Q: The target is Mediator of RNA polymerase II transcription subunit 31: MELPTDDIRFQIELEFIQCLASPSYLNHLAINRYFEDPVFLNYLTYLKYWKKPEYAKYINYPHALTFLDLLDDEKFRQMIAHDSFRDMVHAQQGLHWLHFLNNRQKEGATPVDATME

The starting binder is a nanobody, numbered sequentially: QVQLQESGGGLVQSGGSLRLSCAASRNIRRFLAMGWYRQAPGNQRELVASILIVGFAKYVDSVKGRFTISRDIAENTVYLQMNSLNPEDTAVYYCKGYDIYDPDGGDYWGKGTQVTVSS

A model of the two together, with the target as the first chain:
Amino acid sequence: MELPTDDIRFQIELEFIQCLASPSYLNHLAINRYFEDPVFLNYLTYLKYWKKPEYAKYINYPHALTFLDLLDDEKFRQMIAHDSFRDMVHAQQGLHWLHFLNNRQKEGATPVDATME
Amino acid sequence: QVQLQESGGGLVQSGGSLRLSCAASRNIRRFLAMGWYRQAPGNQRELVASILIVGFAKYVDSVKGRFTISRDIAENTVYLQMNSLNPEDTAVYYCKGYDIYDPDGGDYWGKGTQVTVSS
Repeated sequence: MELPTDDIRFQIELEFIQCLASPSYLNHLAINRYFEDPVFLNYLTYLKYWKKPEYAKYINYPHALTFLDLLDDEKFRQMIAHDSFRDMVHAQQGLHWLHFLNNRQKEGATPVDATME
Repeated sequence: QVQLQESGGGLVQSGGSLRLSCAASRNIRRFLAMGWYRQAPGNQRELVASILIVGFAKYVDSVKGRFTISRDIAENTVYLQMNSLNPEDTAVYYCKGYDIYDPDGGDYWGKGTQVTVSS
């Protein structure tokens, strides 16, 4: 298990991980062809250490780790390059937030799973 | 508001080097991506190089091996080291920052700095 080697590296990686919760940022990565770089894809695999509880507790945007997993899927990486797909993913996050509020006021609703598949 | 200020441009002979700097008025750790663009007269502005907060960089093919983008978080500055310059590199160079957390839209441009490479 590889751990961050200093405080600056830890904070930079935490900021980057949290940006993965943003469909606009994922779109930026796709448009600029970062997903075509195998070194960058290996780096995304390296960042999965943030899924361990001792690291995950620092993450303020819980969808970041879900998107990190979705980035394993080549089709998702290709689709997020399209503005319409980015906008659909963004809108679905808003609906998820609305469902979360409804669940706090009503019983029984399950979280919306990823319809991006 | 974030402000970006380029410096380091000028006139240089073919084969020479220049180092451009882009100073930001706020902590560049907030910028998820930063980059350099250039525009020659009569042409569209084109990407030259970009760098992610985690250090990964991309370059247009025409500058690979000659230009290096880097950042200094402590100085809130992004650099473009330009080596082996040729007249085709003559352009106004613009710094761009992308900050996804800015409610005002995220894209920030500097005013540009002229680079002129004489034969």

A: All structures and binding effects here are predictions, with no binder made or tested.

Q: The first trial pairs Leu32Asn in the binder's CDR1 with Val54Phe in CDR2. Leu32 touches target Cys19 and Tyr25, with a backbone hydrogen bond to the latter, while Val54 meets target Phe16 and Tyr43. How would the pair change engagement?

A: It weakens predicted engagement, and no reliable pose emerges. Lost hydrophobic contact or crowding by the new ring could be responsible, but the two cannot be separated here.

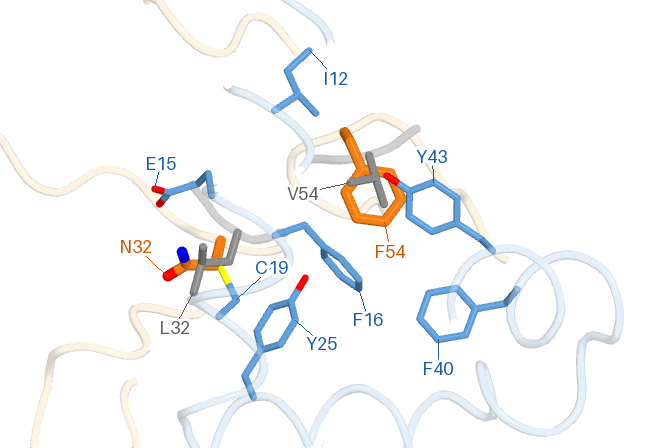
Leu32Asn and Val54Phe near target Phe16, Cys19, Tyr25 and Tyr43, with old side chains gray, new ones orange and target residues blue. Here and below, any dashes link polar atoms that lie close in one sampled model; the text follows the consensus of the predictions, so the two can differ.

Q: Binder Phe56, in CDR2, lies against target Tyr34, Val39, Phe40 and Tyr43. Does Phe56Tyr do anything to binding?

A: Yes, it weakens predicted binding, leaving the placement uncertain. The added hydroxyl may be hard to accommodate in this largely nonpolar patch.

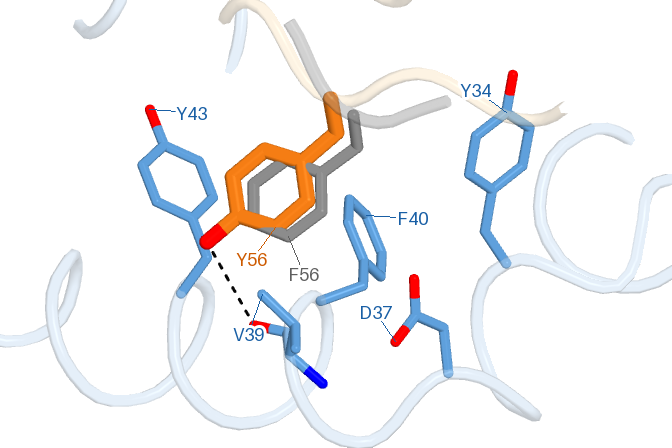
Phe56Tyr with target Tyr34, Val39, Phe40 and Tyr43.

Q: Binder Met34, in CDR1, has no consistent target contact. Describe the change in predicted affinity from Met34Leu.

A: Predicted affinity rises, and this variant becomes the parent sequence. Leucine makes no consistent contact either, so the interface offers no explanation. A less flexible side chain might help support the loop.

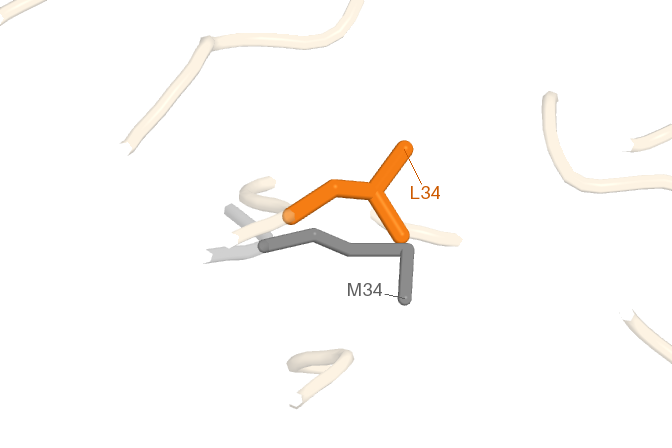
Met34Leu, with no target residue close enough to draw.

Q: Binder Tyr101, in CDR3, rests on target Glu15 and Cys19. I'd welcome your opinion on whether Tyr101Ala pushes affinity up or down.

A: Sharply down in the prediction, with no dependable pose. This parent sequence's arrangement probably relies on the ring to cover that stretch of target helix.

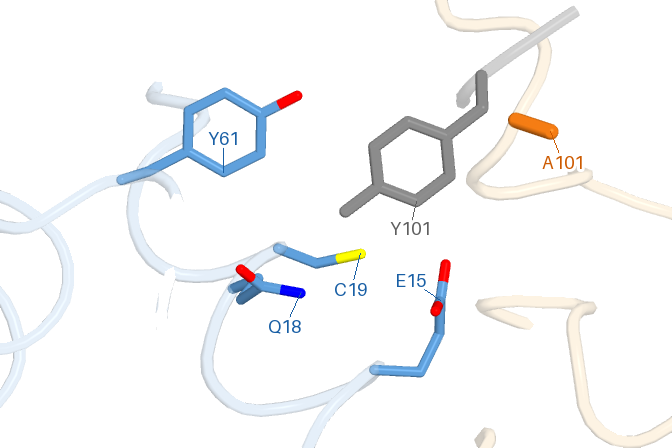
Tyr101Ala laid onto the earlier design's pose, with target Glu15, Gln18, Cys19 and Tyr61.

Q: Evaluate Phe56Thr, which replaces the binder ring contacting target Tyr34, Val39, Phe40 and Tyr43.

A: Predicted affinity decreases greatly, and the binder finds no clear placement. Threonine is probably too short and polar to span the patch.

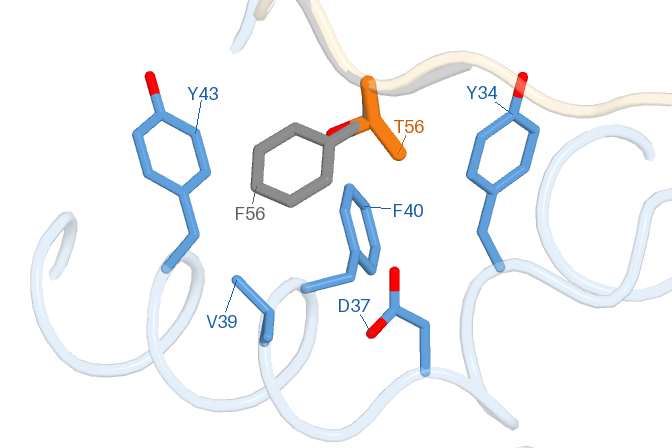
Phe56Thr laid onto the earlier design's pose, with target Tyr34, Val39, Phe40 and Tyr43.

Q: In the current parent sequence, CDR2 residue Ile53 touches target Ile12. How would Ile53Pro change engagement?

A: It greatly strengthens predicted engagement, so the parent sequence now carries Met34Leu and Ile53Pro. The pose shifts, with Pro53 meeting target Phe16. Binder Leu34 reaches target Tyr25 and His28, and binder Ser50 gains a backbone hydrogen bond with target Tyr34, while binder Leu32 loses its hold on Cys19 and Tyr25. Proline restricts the backbone and may set CDR2 in a better-fitting shape.

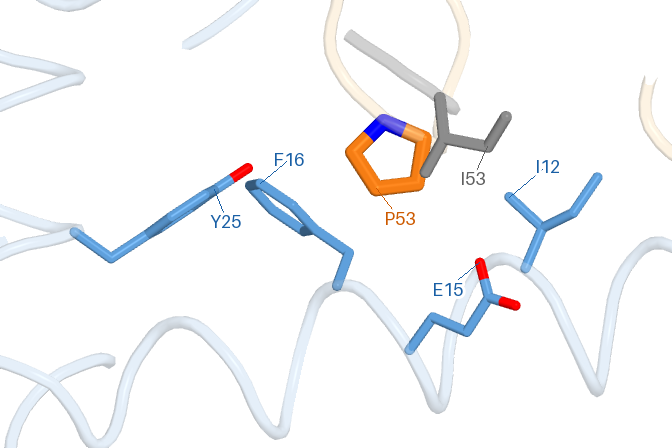
Ile53Pro with target Ile12, Glu15, Phe16 and Tyr25.

Q: Binder Lys58, in CDR2, lies along target Tyr34 and forms a salt bridge with target Asp37. Does Lys58Glu do anything to binding?

A: Yes, it weakens predicted binding. Glutamate keeps the Tyr34 contact but brings a negative charge close to Asp37, and repulsion is the likely cost. Binder Tyr59 gains a backbone hydrogen bond with target Arg33, while binder Pro103 leaves target Ala21.

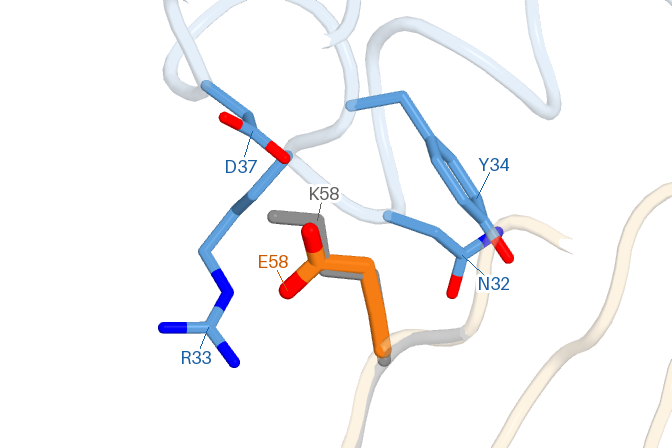
Lys58Glu with target Asn32, Arg33, Tyr34 and Asp37.

Q: The next trial combines Phe56Leu with Asp104Tyr. Binder Phe56 touches target Tyr34, Val39, Phe40 and Tyr43, and Asp104, in CDR3, touches target His90. Describe the predicted change.

A: Predicted affinity falls. Leu56 retains Tyr34 and Phe40, adding a backbone hydrogen bond to Tyr34, but misses Val39 and Tyr43. Binder Leu52 also loses target Phe16 and Leu29, and binder Val54 loses Phe16. Tyr104 contacts target His90 and Gln93, with a backbone hydrogen bond to His90. The loosened CDR2 packing looks responsible, though this pair alone cannot establish that.

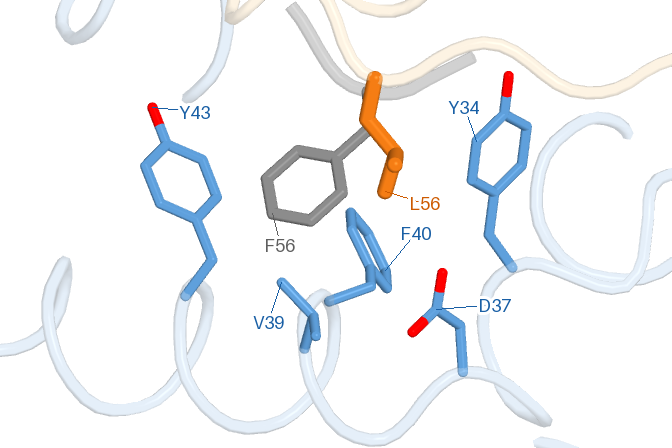
Phe56Leu with target Tyr34, Val39, Phe40 and Tyr43.

Q: Binder Leu52, in CDR2, nestles among target Phe16, Leu29, Tyr34 and Phe40. Would you expect Leu52Met to push affinity up or down?

A: Far down, according to the prediction, and no trustworthy pose remains. Methionine is also hydrophobic, so the pocket seems to need leucine's compact, branched shape.

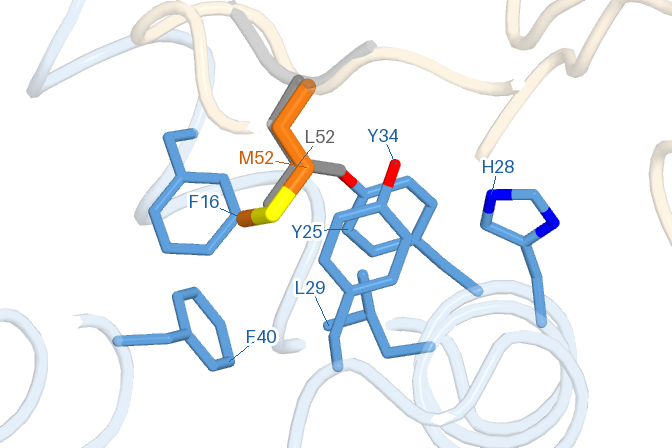
Leu52Met with target Phe16, Leu29, Tyr34 and Phe40.

Q: Evaluate Leu52Tyr, at the same binder position among target Phe16, Leu29, Tyr34 and Phe40.

A: Predicted affinity decreases steeply, again without a well-defined pose. A large ring bearing a hydroxyl probably cannot fit where leucine does, which reinforces the case for shape.

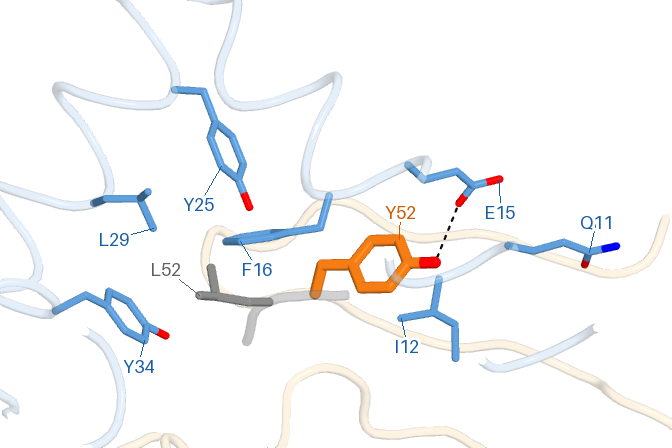
Leu52Tyr with target Phe16, Tyr25, Leu29 and Tyr34.

Q: How would Phe56Lys change engagement, given that binder Phe56 covers target Tyr34, Val39, Phe40 and Tyr43?

A: It severely weakens predicted engagement, and the binding arrangement becomes unclear. Lysine likely pays for both removing a flat hydrophobic face and bringing charge into a nonpolar patch.

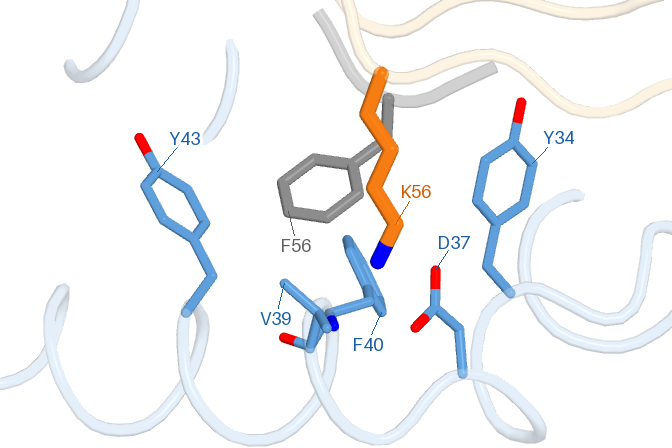
Phe56Lys laid onto the earlier design's pose, with target Tyr34, Asp37, Val39, Phe40 and Tyr43.

Q: Binder Arg29, in CDR1, forms a salt bridge with target Glu15. Does Arg29Glu do anything to binding?

A: Not really, it's predicted to be about neutral, and the parent sequence stays. Glu29 has no lasting target contact. The bridge apparently contributes little, perhaps because this side chain can simply turn toward water.

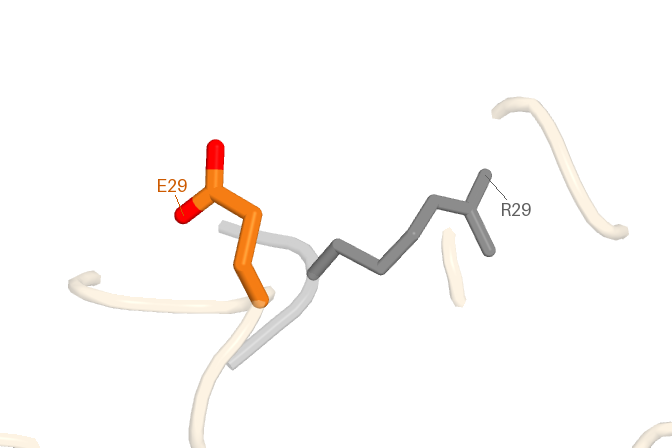
Arg29Glu with the old binder laid onto the new pose and no target residue close enough to draw.

Q: Take Arg29Lys with Tyr101Leu. Binder Arg29 pairs with target Glu15, and binder Tyr101 now makes a backbone hydrogen bond with target Tyr61. Describe the predicted change.

A: Predicted affinity holds roughly steady, and neither substitution is kept. Lys29 loses the bridge, while Leu101 preserves the hydrogen bond. Binder Pro53 gains target Glu15, and binder Pro103 loses target Ala21. In the shifted pose, position 101 seems to manage without a ring.

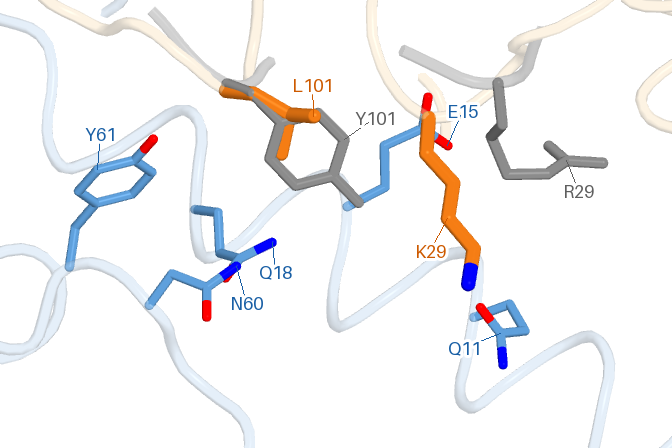
Arg29Lys and Tyr101Leu with target Gln11, Glu15, Gln18 and Tyr61.

Q: Binder Lys96, at the base of CDR3, only grazes target His28. In your opinion, does Lys96Thr push affinity up or down?

A: Down, by a large predicted margin, with no settled pose. So slight a contact does not explain this. Lysine may help hold CDR3 in shape.

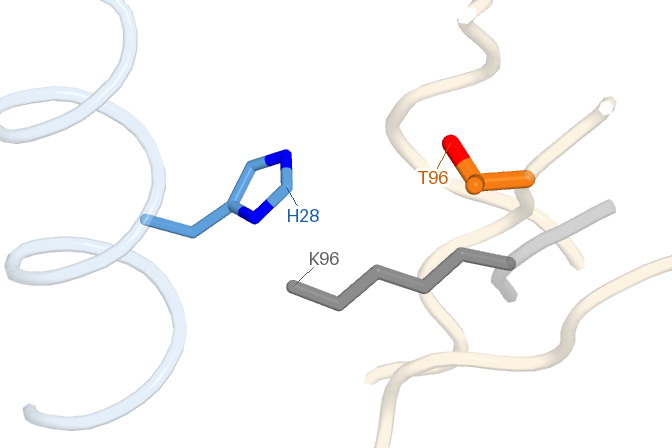
Lys96Thr with target His28.

Q: Evaluate Lys58Arg, replacing the binder lysine that touches target Tyr34 and pairs with target Asp37.

A: There is no discernible effect on predicted affinity, so lysine stays. Arginine keeps Tyr34, hydrogen-bonds to the backbone of target Asn32 and lies against target Arg33 despite their like charges. The Asp37 bridge disappears, so it seems replaceable, whereas an acid at this position is unfavorable.

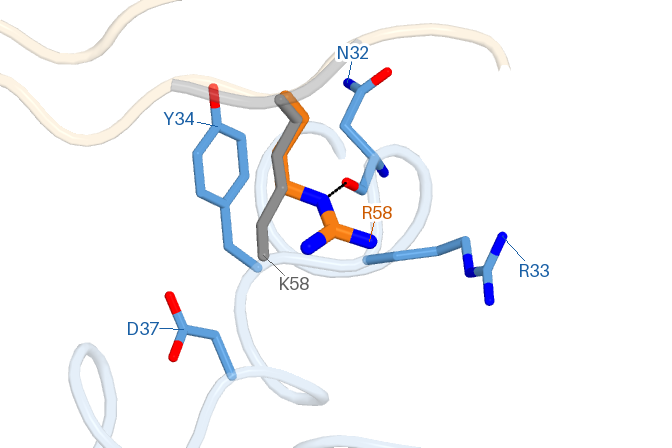
Lys58Arg with target Asn32, Arg33, Tyr34 and Asp37.

Q: How would Phe56Leu on its own change engagement? The binder's ring still meets target Tyr34, Val39, Phe40 and Tyr43.

A: It weakens predicted engagement greatly. Leu56 again keeps only Tyr34, with a backbone hydrogen bond, and Phe40. Binder Lys58 gains packing against target Asp37, but binder Leu52 loses target Phe16 and Leu29, and binder Val54 loses Phe16. The ring thus appears to seat its neighbors too. The milder decline alongside Asp104Tyr suggests that Tyr104 partly compensated there.

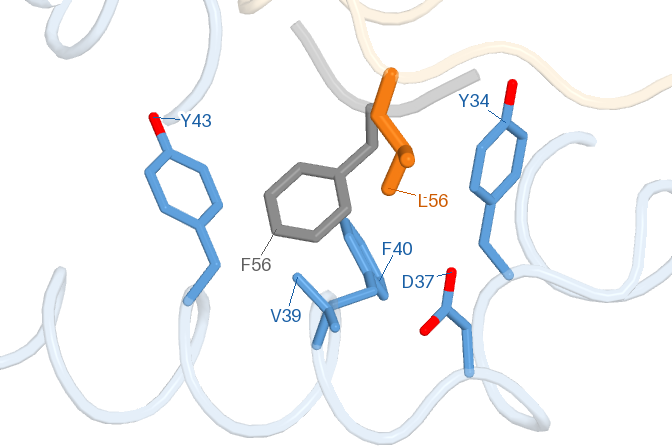
Phe56Leu with target Tyr34, Val39, Phe40 and Tyr43.

Q: With Leu34 and Pro53 in the parent sequence, binder Phe56 contacts target Tyr34, Val39, Phe40 and Tyr43 as it did originally. Does Phe56Tyr do anything to binding here?

A: Yes, it weakens predicted binding drastically, and no convincing pose forms. The patch seems to lack room or a partner for the hydroxyl in either background.

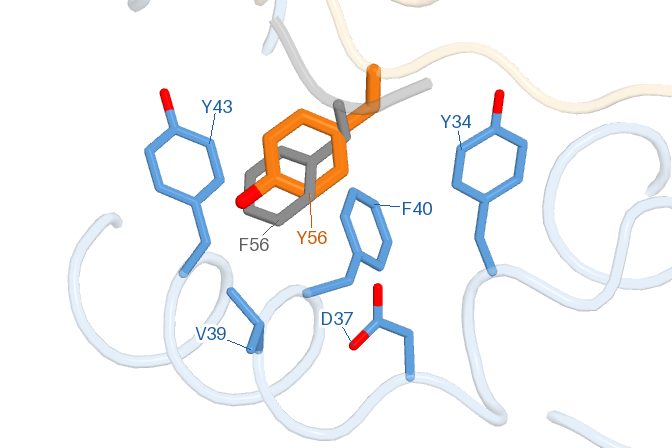
Phe56Tyr with target Tyr34, Asp37, Val39, Phe40 and Tyr43.

Q: Binder Leu32 now just brushes target Glu15 and Cys19. Describe the predicted change from Leu32Asn alone.

A: Predicted affinity holds about steady, and the parent sequence is retained. Asparagine brushes the same residues. Binder Pro53 gains target Glu15, while binder Pro103 loses target Ala21 and its backbone hydrogen bond with target Ser22. Position 32 now appears peripheral, but that does not settle its role in the first trial, before the pose shifted.

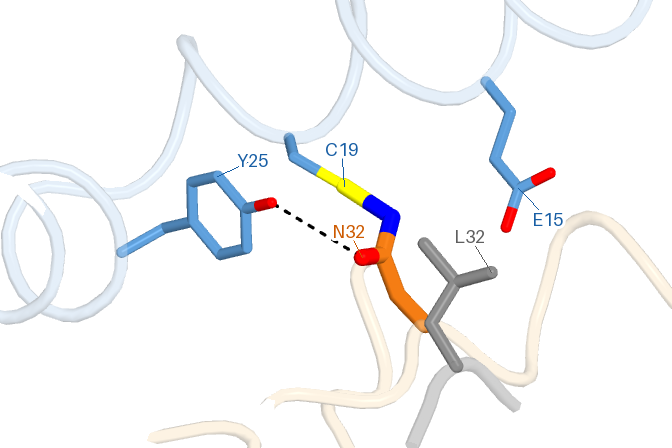
Leu32Asn with target Glu15, Cys19 and Tyr25.

Q: Consider Tyr101Ala with Asp104Ser. Binder Tyr101 has its backbone hydrogen bond with target Tyr61, and binder Asp104 rests against target His90. Does the pair push affinity up or down?

A: Up, as predicted by the model, and both substitutions join the parent sequence. Ala101 keeps the hydrogen bond, while Ser104 only skims His90. These contacts do not explain the gain, and neither substitution can be credited alone. Tyr101Ala was very costly earlier, plausibly because the ring then lay against target Glu15 and Cys19.

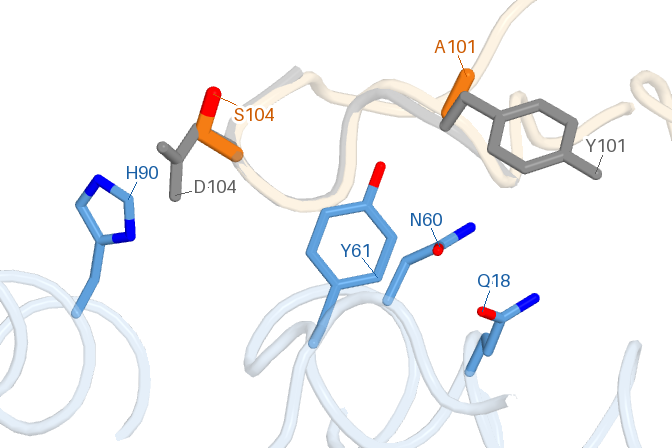
Tyr101Ala and Asp104Ser with target Gln18, Asn60, Tyr61 and His90.

Q: Which design comes out best overall?

A: The one carrying Met34Leu, Ile53Pro, Tyr101Ala and Asp104Ser, which has a confidently modelled interface and is predicted to bind far better than the start: QVQLQESGGGLVQSGGSLRLSCAASRNIRRFLALGWYRQAPGNQRELVASILPVGFAKYVDSVKGRFTISRDIAENTVYLQMNSLNPEDTAVYYCKGYDIADPSGGDYWGKGTQVTVSS

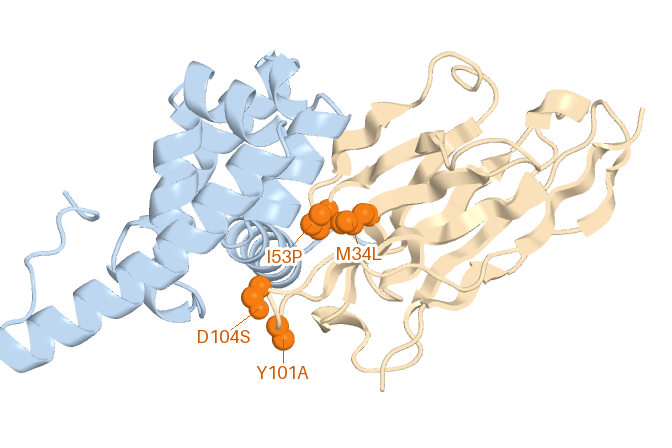
The whole final complex, with the target pale blue, the binder pale orange and side chains that differ from the start as orange spheres.

Q: What does this target want from a binder?

A: The predictions favor a closely fitted hydrophobic CDR2 against the target's helices. Binder Leu52 supplies a branched side chain among target Phe16, Leu29, Tyr34 and Phe40, and binder Phe56 lays an unsubstituted ring across Tyr34, Val39, Phe40 and Tyr43. A rigid proline at 53 meets target Phe16, with binder Val54 beside it and binder Ser50 hydrogen-bonding to target Tyr34.

Around that core, they favor leucine at binder position 34, against target Tyr25 and His28, and keeping Lys96. Binder Tyr98 and Pro103 extend the interface around target Ser22. In this pose, small residues at binder positions 101 and 104 do well together, lysine or arginine suits 58, and 29 and 32 tolerate the changes tried.

They disfavor methionine or tyrosine at binder position 52, tyrosine, threonine, leucine or lysine at 56, glutamate at 58 beside target Asp37, and threonine at 96. Fit in the hydrophobic core appears to matter more than the salt bridges from binder positions 29 and 58.